# Editing a minibinder against a bacterial NusG-like protein

The starting design is a helical minibinder of 68 residues, and its target is a bacterial NusG-like N-terminal domain-containing protein. Nothing here comes from a binding measurement; every structure and outcome is predicted.

Target sequence: MVENQKYWFAARTRDKQEFAVRKFLDKLKSEENLDIDYYLPTRIVISQLKYRRKRSEVPVIRNLIFIRATKQVACDISNVYSAQLFYMKDLSTHSMLIVPNKQMEDFMFVMDLNPDGVSFDTEPFAVGNKVKVIKGDFCGIEGEIATESNKTYVVIRIKGVLVASVKVPKSYLKMIQ

Starting design: MEEEIREIAKQGLDYPQSIKVLKLVAQKIKAPELMLELRDKLTELGGNQAEFIEFVIEEVKKYEEENQ

Backbone model:
């Protein structure tokens, strides 16, 4: 891991503490002037009350938040500033799990564009060749092609963390390996 | 559309805000070639979000001028 280079790290929170951790990071970033980014994937859930609709922000994956920082600053966030998060480990490298920039960017993009259209699976069905989307609103994202029930999906895999799928017409895809 | 991009950037110059800018362009312009260029640039710049935002503004202006 290169000193001074920023990486995306995956972190866990305690149950139902995702928003408290995000709020803590908001305060920490502004007060300590830290060079950090963070991303908590959420969606809006609409609940029907008797005479009104309630909009609630909920995490899409329990106990998960992403931190972008140098390794030292990421460690300081938990060890020095006492943020209540726990960095995931990459079992193959025995160090903090790093999410490649492309997968992270594509994941954040699909979540921002259409969060309700993103499916999260613990185990995808069949995983096919690598593809790039060359048409439509998802143009430029990369992933693995998957087919189920006559529908085509692009699968964004963050190994050890999540598998996210979005429906994309097959004609919009170009094979890239 | 420069004004809308700068309004997003005022909320912060970070990766999530850059993604919101990409979404705005994707939904409003509907130009696949432009989107491919912008995504490549985001990946290339890696963390220099201010440079990315200015790049997006310049390319969108160029696209709008060419298609008016």
């Amino acid at each position: 891991m290169v000193e001074n280079q920023k990486y995306w790290f995956a972190a866990r929170t305690r149950d139902k503490q995702e928003f408290a951790v995000r709020k803590f990071l908001d305060k920490l970033k502004s007060e300590e002037n830290l060079d950090i980014d963070y991303y908590l994937p959420t969606r809006i859930v609409i609940s029907q009350l008797k005479y009104r609709r309630k909009r609630s922000e909920v995490p899409v994956i329990r106990n998960l938040i992403f931190i972008r920082a140098t390794k030292q600053v990421a460690c300081d966030i938990s060890n020095v500033y006492s943020a209540q998060l726990f960095y995931m480990k990459d079992l193959s490298t025995h160090s903090m799990l790093i999410v490649p920039n492309k997968q992270m960017e594509d994941f954040m993009f699909v979540m921002d564009l259409n969060p309700d259209g993103v499916s999260f699976d613990t185990e995808p069905f069949a995983v096919g060749n690598k593809v790039k989307v060359i048409k439509g609103d998802f143009c430029g994202i990369e992933g693995e092609i998957a087919t189920e029930s006559n529908k085509t999906y692009v699968v964004i895999r963050i190994k050890g963390v999540l598998v996210a799928s979005v429906k994309v017409p097959k004609s919009y895809l170009k094979m890239i390996q | 559309m420069e004004e809308e991009i700068r309004e997003i950037a005022k909320q912060g110059l970070d990766y999530p805000q850059s993604i919101k800018v990409l979404k705005l362009v994707a939904q409003k312009i509907k130009a696949p070639e432009l989107m491919l260029e912008l995504r490549d640039k985001l990946t290339e710049l890696g963390g220099n979000q201010a440079e990315f935002i200015e790049f997006v503004i310049e390319e969108v202006k160029k696209y709008e001028e060419e298609n008016q």

The binder's second helix lies along a target helix, with Y15, I19, L22, K23 and Q27 meeting the stretch from target E105 to L113. Binder Y15 also reaches target W8, D37 and R68. From the binder's third helix, L36 and R39 touch a neighbouring patch around target C139. Each variant is made from the best design so far, called the working design, and compared with it.

## A26I and R39W

Say we engineer A26I and R39W into the binder. Gain, loss, or no real change in predicted binding?

Gain. In the second helix, A26 only grazes the target, whereas I26 rests against target D137. In the third, W39 keeps the arginine's contacts with target F109 and G140 and its hydrogen bond to the C139 backbone, while trading I141 for E105. Binder M35 also reaches F109 and binder D40 pairs with target K132, though binder T43 loses its hydrogen bond to E105. More nonpolar bulk around F109 plausibly helps, but neither edit can be credited alone. Both enter the working design.

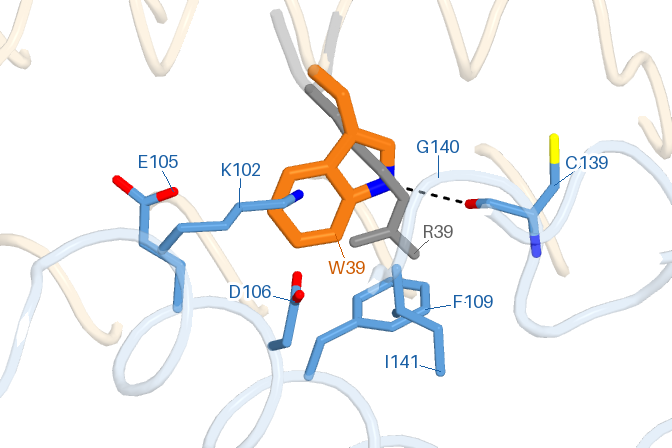
R39W near target E105, F109, C139 and G140, with the old side chain gray, the new one orange and target residues blue. Each close-up shows one of several predicted models, with close polar atoms joined by dashes; only those that persist from model to model count as bonds in the text.

## Y15W and K20R

Good or bad for predicted binding: Y15W with K20R?

Bad. Both sit in the second helix. W15 still touches target W8, R68 and E105 and adds M108, but the tyrosine's hydrogen bond to E105 is gone. K20 forms a salt bridge with target D112, which R20 scarcely reaches. Either lost polar contact could explain the decline, and neither edit is kept.

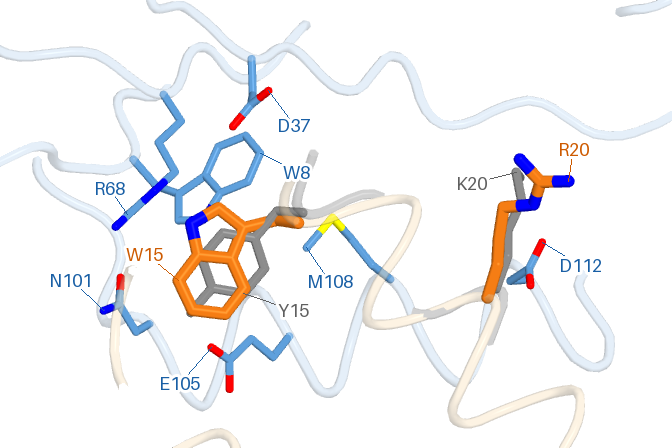
Y15W and K20R with target W8, R68, E105, M108 and D112.

## K23R and P32D

What is the predicted binding consequence of the K23R, P32D variant?

A large improvement. K23 lies against target D112 and L113, hydrogen bonding to the D112 backbone. R23 touches the same residues and forms a salt bridge with D112, a good use of arginine's broad, charged tip. In the third helix, D32 keeps the proline's contact with target K135 and adds a hydrogen bond to the G136 backbone. The gain may come from either new polar link or both, and the two edits are carried forward.

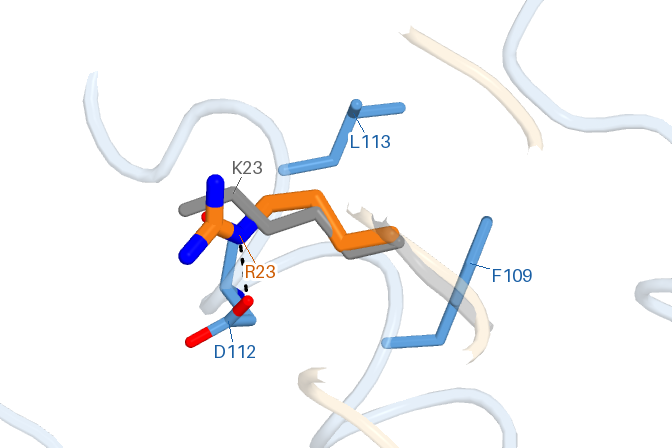
K23R beside target F109, D112 and L113.

## Y15L and R23L

Do Y15L and R23L together compromise predicted binding?

Yes, severely, and the binder can no longer be placed reliably. In the working design, Y15 sits among target W8, R68, E105 and M108 and hydrogen bonds to N101 and E105, while R23 pairs with target D112. Leucine offers neither a hydroxyl nor a charge, so both sites probably lose their polar anchors. The edits are dropped.

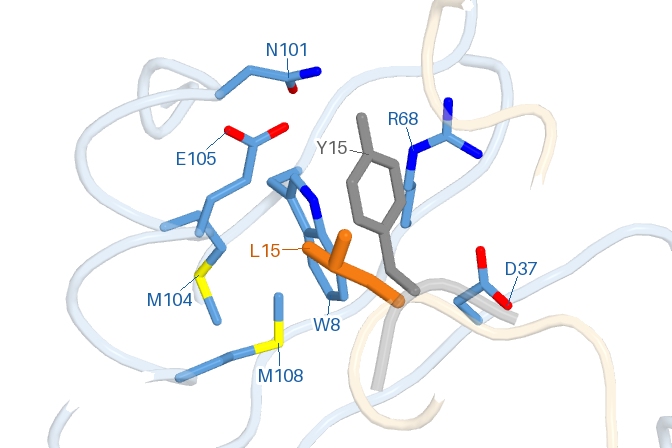
Y15L laid onto the earlier design's pose, among target W8, R68, N101, E105 and M108.

## D14S and I19K

Suppose we introduce D14S and I19K. Should we expect a gain, a loss, or no real change in binding?

A large loss, with no dependable bound arrangement. D14, in the loop before the second helix, lies near the like-charged target D37, so serine might relieve some repulsion. I19, however, nestles against target E105, M108 and F109. A lysine charge against that largely nonpolar surface is the likelier problem, though the edits are not separated. The working design stands.

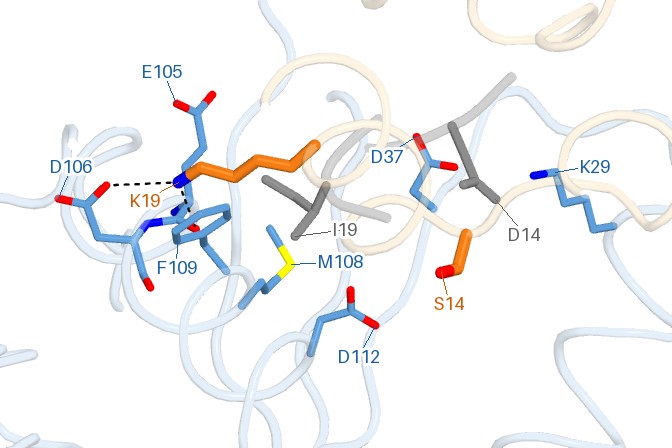
I19K and D14S with target K29, D37, E105, M108 and F109.

## Y15F and L36Y

Is Y15F with L36Y predicted to be good or bad for binding?

Very bad; how this variant would sit is uncertain. Phenylalanine keeps the ring of Y15 but lacks the hydroxyl that can bond to target N101 and E105. In the third helix, tyrosine may be too bulky where L36 meets target C139. Either could be responsible, and both are discarded.

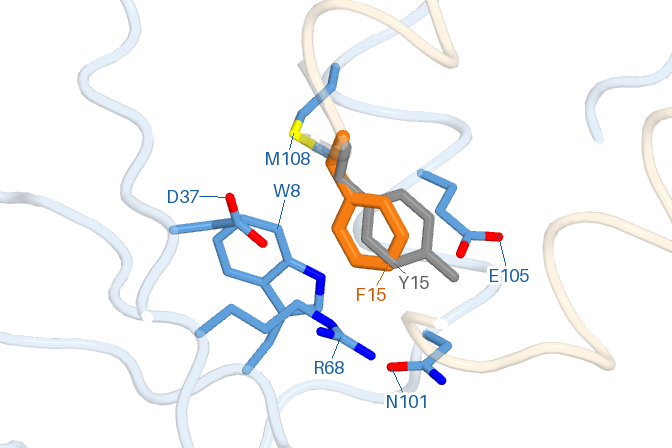
Y15F among target W8, R68, N101, E105 and M108.

## Y15F, I26T and L36Y

How would you sum up the predicted effect on binding of Y15F, I26T and L36Y together?

A steep decline, again without a trustworthy placement. I26 touches target F109 and D137, and threonine offers them less nonpolar surface. Since the other two edits already fare badly without it, we learn only that I26T does not rescue them. None is kept.

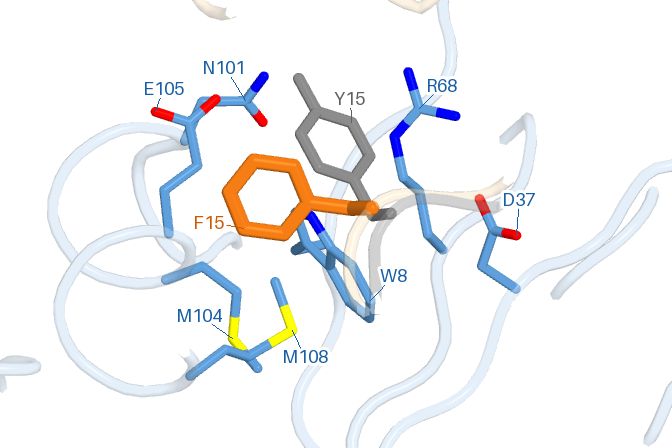
Y15F laid onto the earlier design's pose, near target W8, R68, N101 and E105.

## P16I, A31S and T43S

Do P16I, A31S and T43S compromise predicted binding?

They don't; they are predicted to strengthen it. Early in the second helix, P16 just brushes target Y38, Y39 and M108, whereas I16 settles against the target's Y39. Binder loop position 31 has no lasting target contact before or after, and T43S in the third helix gives up only a faint touch on target E105. Isoleucine against an aromatic residue is the most visible explanation, though it is not tested alone. All three join the working design.

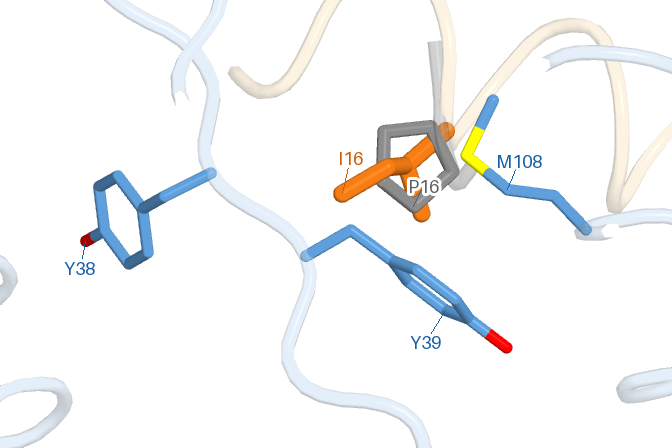
P16I beside target Y38, Y39 and M108.

## L22F, D32E and L36I

Say we build in L22F, D32E and L36I. Is the prediction a gain, a loss, or no real change in binding?

A large loss. Yet F22 still meets target F109, I36 still meets C139, and E32 retains the aspartate's contacts with K135, C139 and the G136 backbone. Elsewhere, binder Q27 leaves target L113 and binder D14 gains a salt bridge with target K29. These contacts do not explain so large a drop. The edits are set aside.

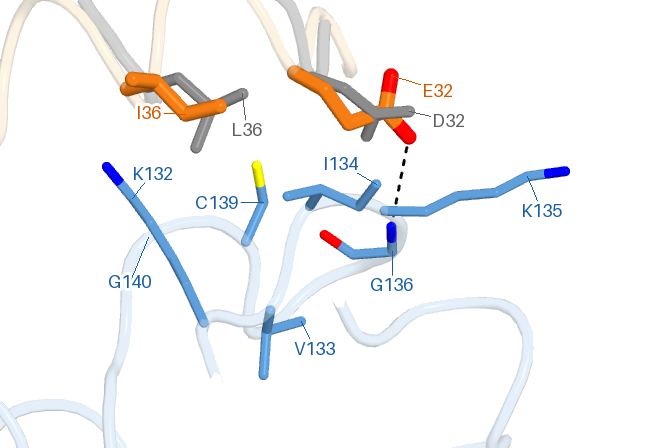
D32E and L36I with target K132, K135, G136 and C139.

## Q27P and L42Y

Good or bad for predicted binding: Q27P with L42Y?

Very bad, and no convincing complex emerges. Q27 lies against target L113, and proline, lacking a backbone amide hydrogen, may distort the second helix there. In the third helix, L42 rests against target E105, where a tyrosine ring may not fit. The working design is unchanged.

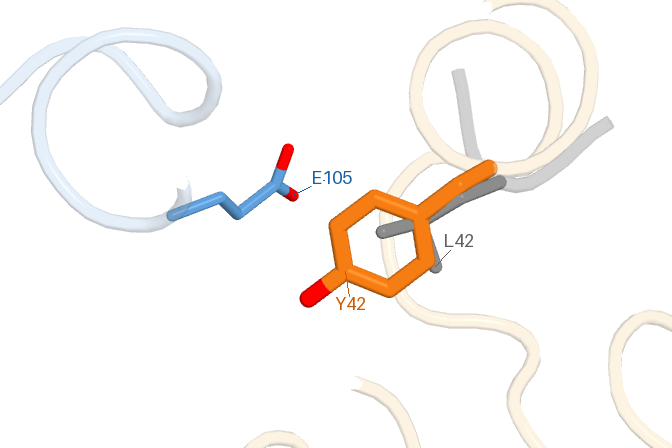
L42Y beside target E105.

## L22V and L42K

Briefly, what binding consequence is predicted for the L22V, L42K variant?

A sharp decline that leaves the binder's position unresolved. The shorter valine may not reach target F109 as L22 does. Lysine at 42 looks like a partner for target E105, but it removes a leucine that may support both that contact and the binder's own fold. Neither edit is retained.

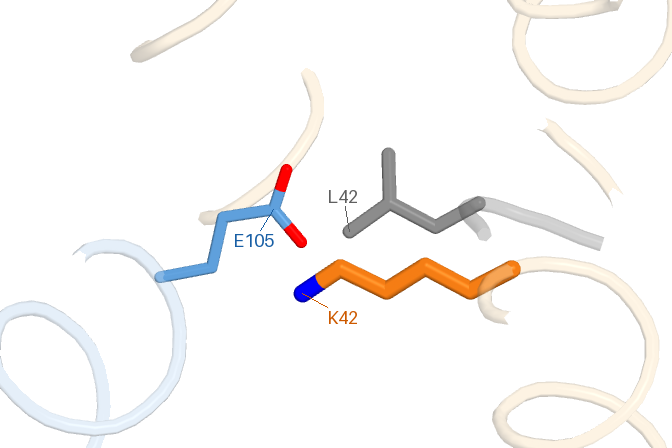
L42K beside target E105.

## S18G and E64L

Is predicted binding compromised by S18G and E64L?

No, it is predicted to be stronger. Neither position 18 in the second helix nor 64 in the fourth holds a steady target contact, before or after. Around them, binder D14 and K30 gain salt bridges with target K29 and D137 respectively, and binder I16 reaches target M108. Binder K20 and D40 lose their bridges to target D112 and K132. A small shift in how the helices sit could be responsible, but the contacts give no direct cause. Both edits are carried forward.

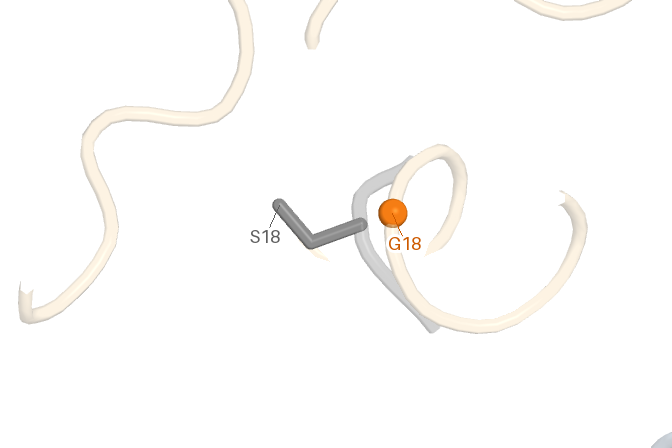
S18G, with no target residue close enough to be drawn.

## R23E and L42M

Suppose we make R23E and L42M. Gain, loss, or no real change in predicted binding?

A large loss, with no credible placement on the target. R23 forms a salt bridge with target D112, so glutamate would set two negative charges side by side. Methionine is a milder replacement for L42 next to target E105. The charge reversal is the stronger suspect, and both edits are dropped.

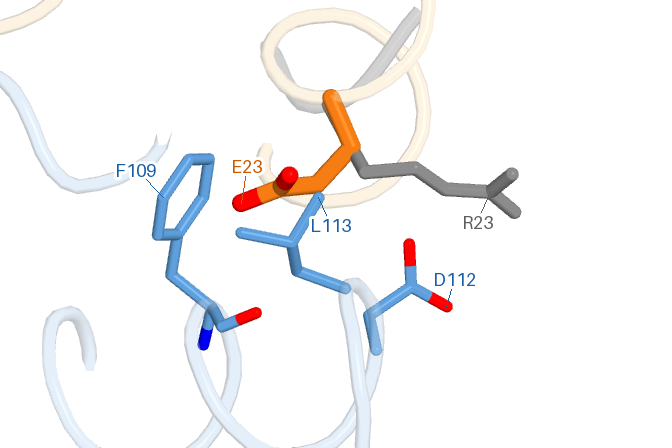
R23E laid onto the earlier design's pose, beside target F109, D112 and L113.

## I19T and L42M

Should we expect I19T with L42M to be good or bad for binding?

Bad. T19 still touches target E105, M108 and F109, and M42 still touches E105, but threonine is smaller and more polar than isoleucine and probably suits that surface less. Binder R23 gains target F109 and D40 regains K132. Meanwhile binder D14, I16 and G46 lose their respective links to target K29, M108 and R68. The complex does hold together with M42, which further implicates R23E in the preceding variant. Neither edit is kept.

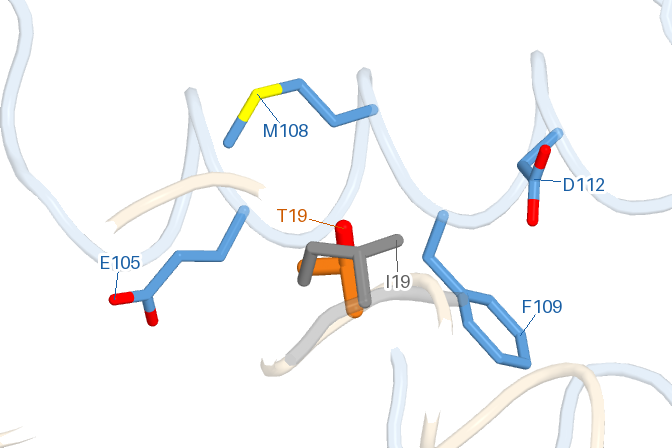
I19T against target E105, M108 and F109.

## L22I and R23H

How does predicted binding change in the L22I, R23H variant?

A large decline. I22 keeps the leucine's contact with target F109. H23 touches F109, D112 and L113, but offers D112 a hydrogen bond in place of arginine's salt bridge, as suits a mostly uncharged side chain. Binder K20 resumes its bridge to D112, while binder Q27 and M35 leave target L113 and F109. Weaker pairing at 23 and looser packing may both contribute. The edits are discarded.

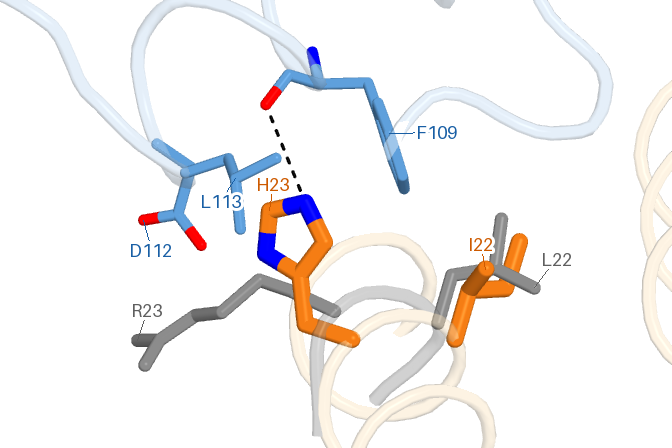
R23H and L22I with target F109, D112 and L113.

## The resulting design

The best design overall is the working design reached with S18G and E64L. It also carries P16I, K23R, A26I, A31S, P32D, R39W and T43S. It is predicted to bind far better than the start, with a confidently modelled interface.

Final design: MEEEIREIAKQGLDYIQGIKVLRLVIQKIKSDELMLELWDKLSELGGNQAEFIEFVIEEVKKYLEENQ

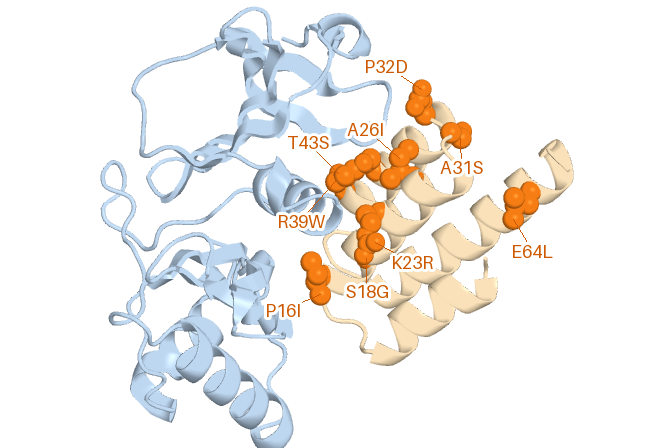
The whole final complex, with the target pale blue, the binder pale orange and the side chains that differ from the start as orange spheres.

## What this target wants from a binder

The predictions favor nonpolar cover for target M108 and F109, supplied by binder I16, I19, L22, M35 and W39. Binder I16 also meets target Y39, while I26, L36 and L42 rest against target D137, C139 and E105 respectively.

They also favor well-placed polar groups: a tyrosine at binder 15 to hydrogen bond with target E105, an arginine at 23 to pair with target D112, and an aspartate at 32 beside the target G136 backbone.

Because the edits come in combinations, the warnings for single positions are inferences. The predictions argue against replacing binder Y15, removing the positive charge at 23, putting polar or charged residues at 19, or placing proline at 27. Every variant that alters binder L22, L36 or L42 also fares worse, so the predictions favor keeping these leucines, even over similar nonpolar side chains.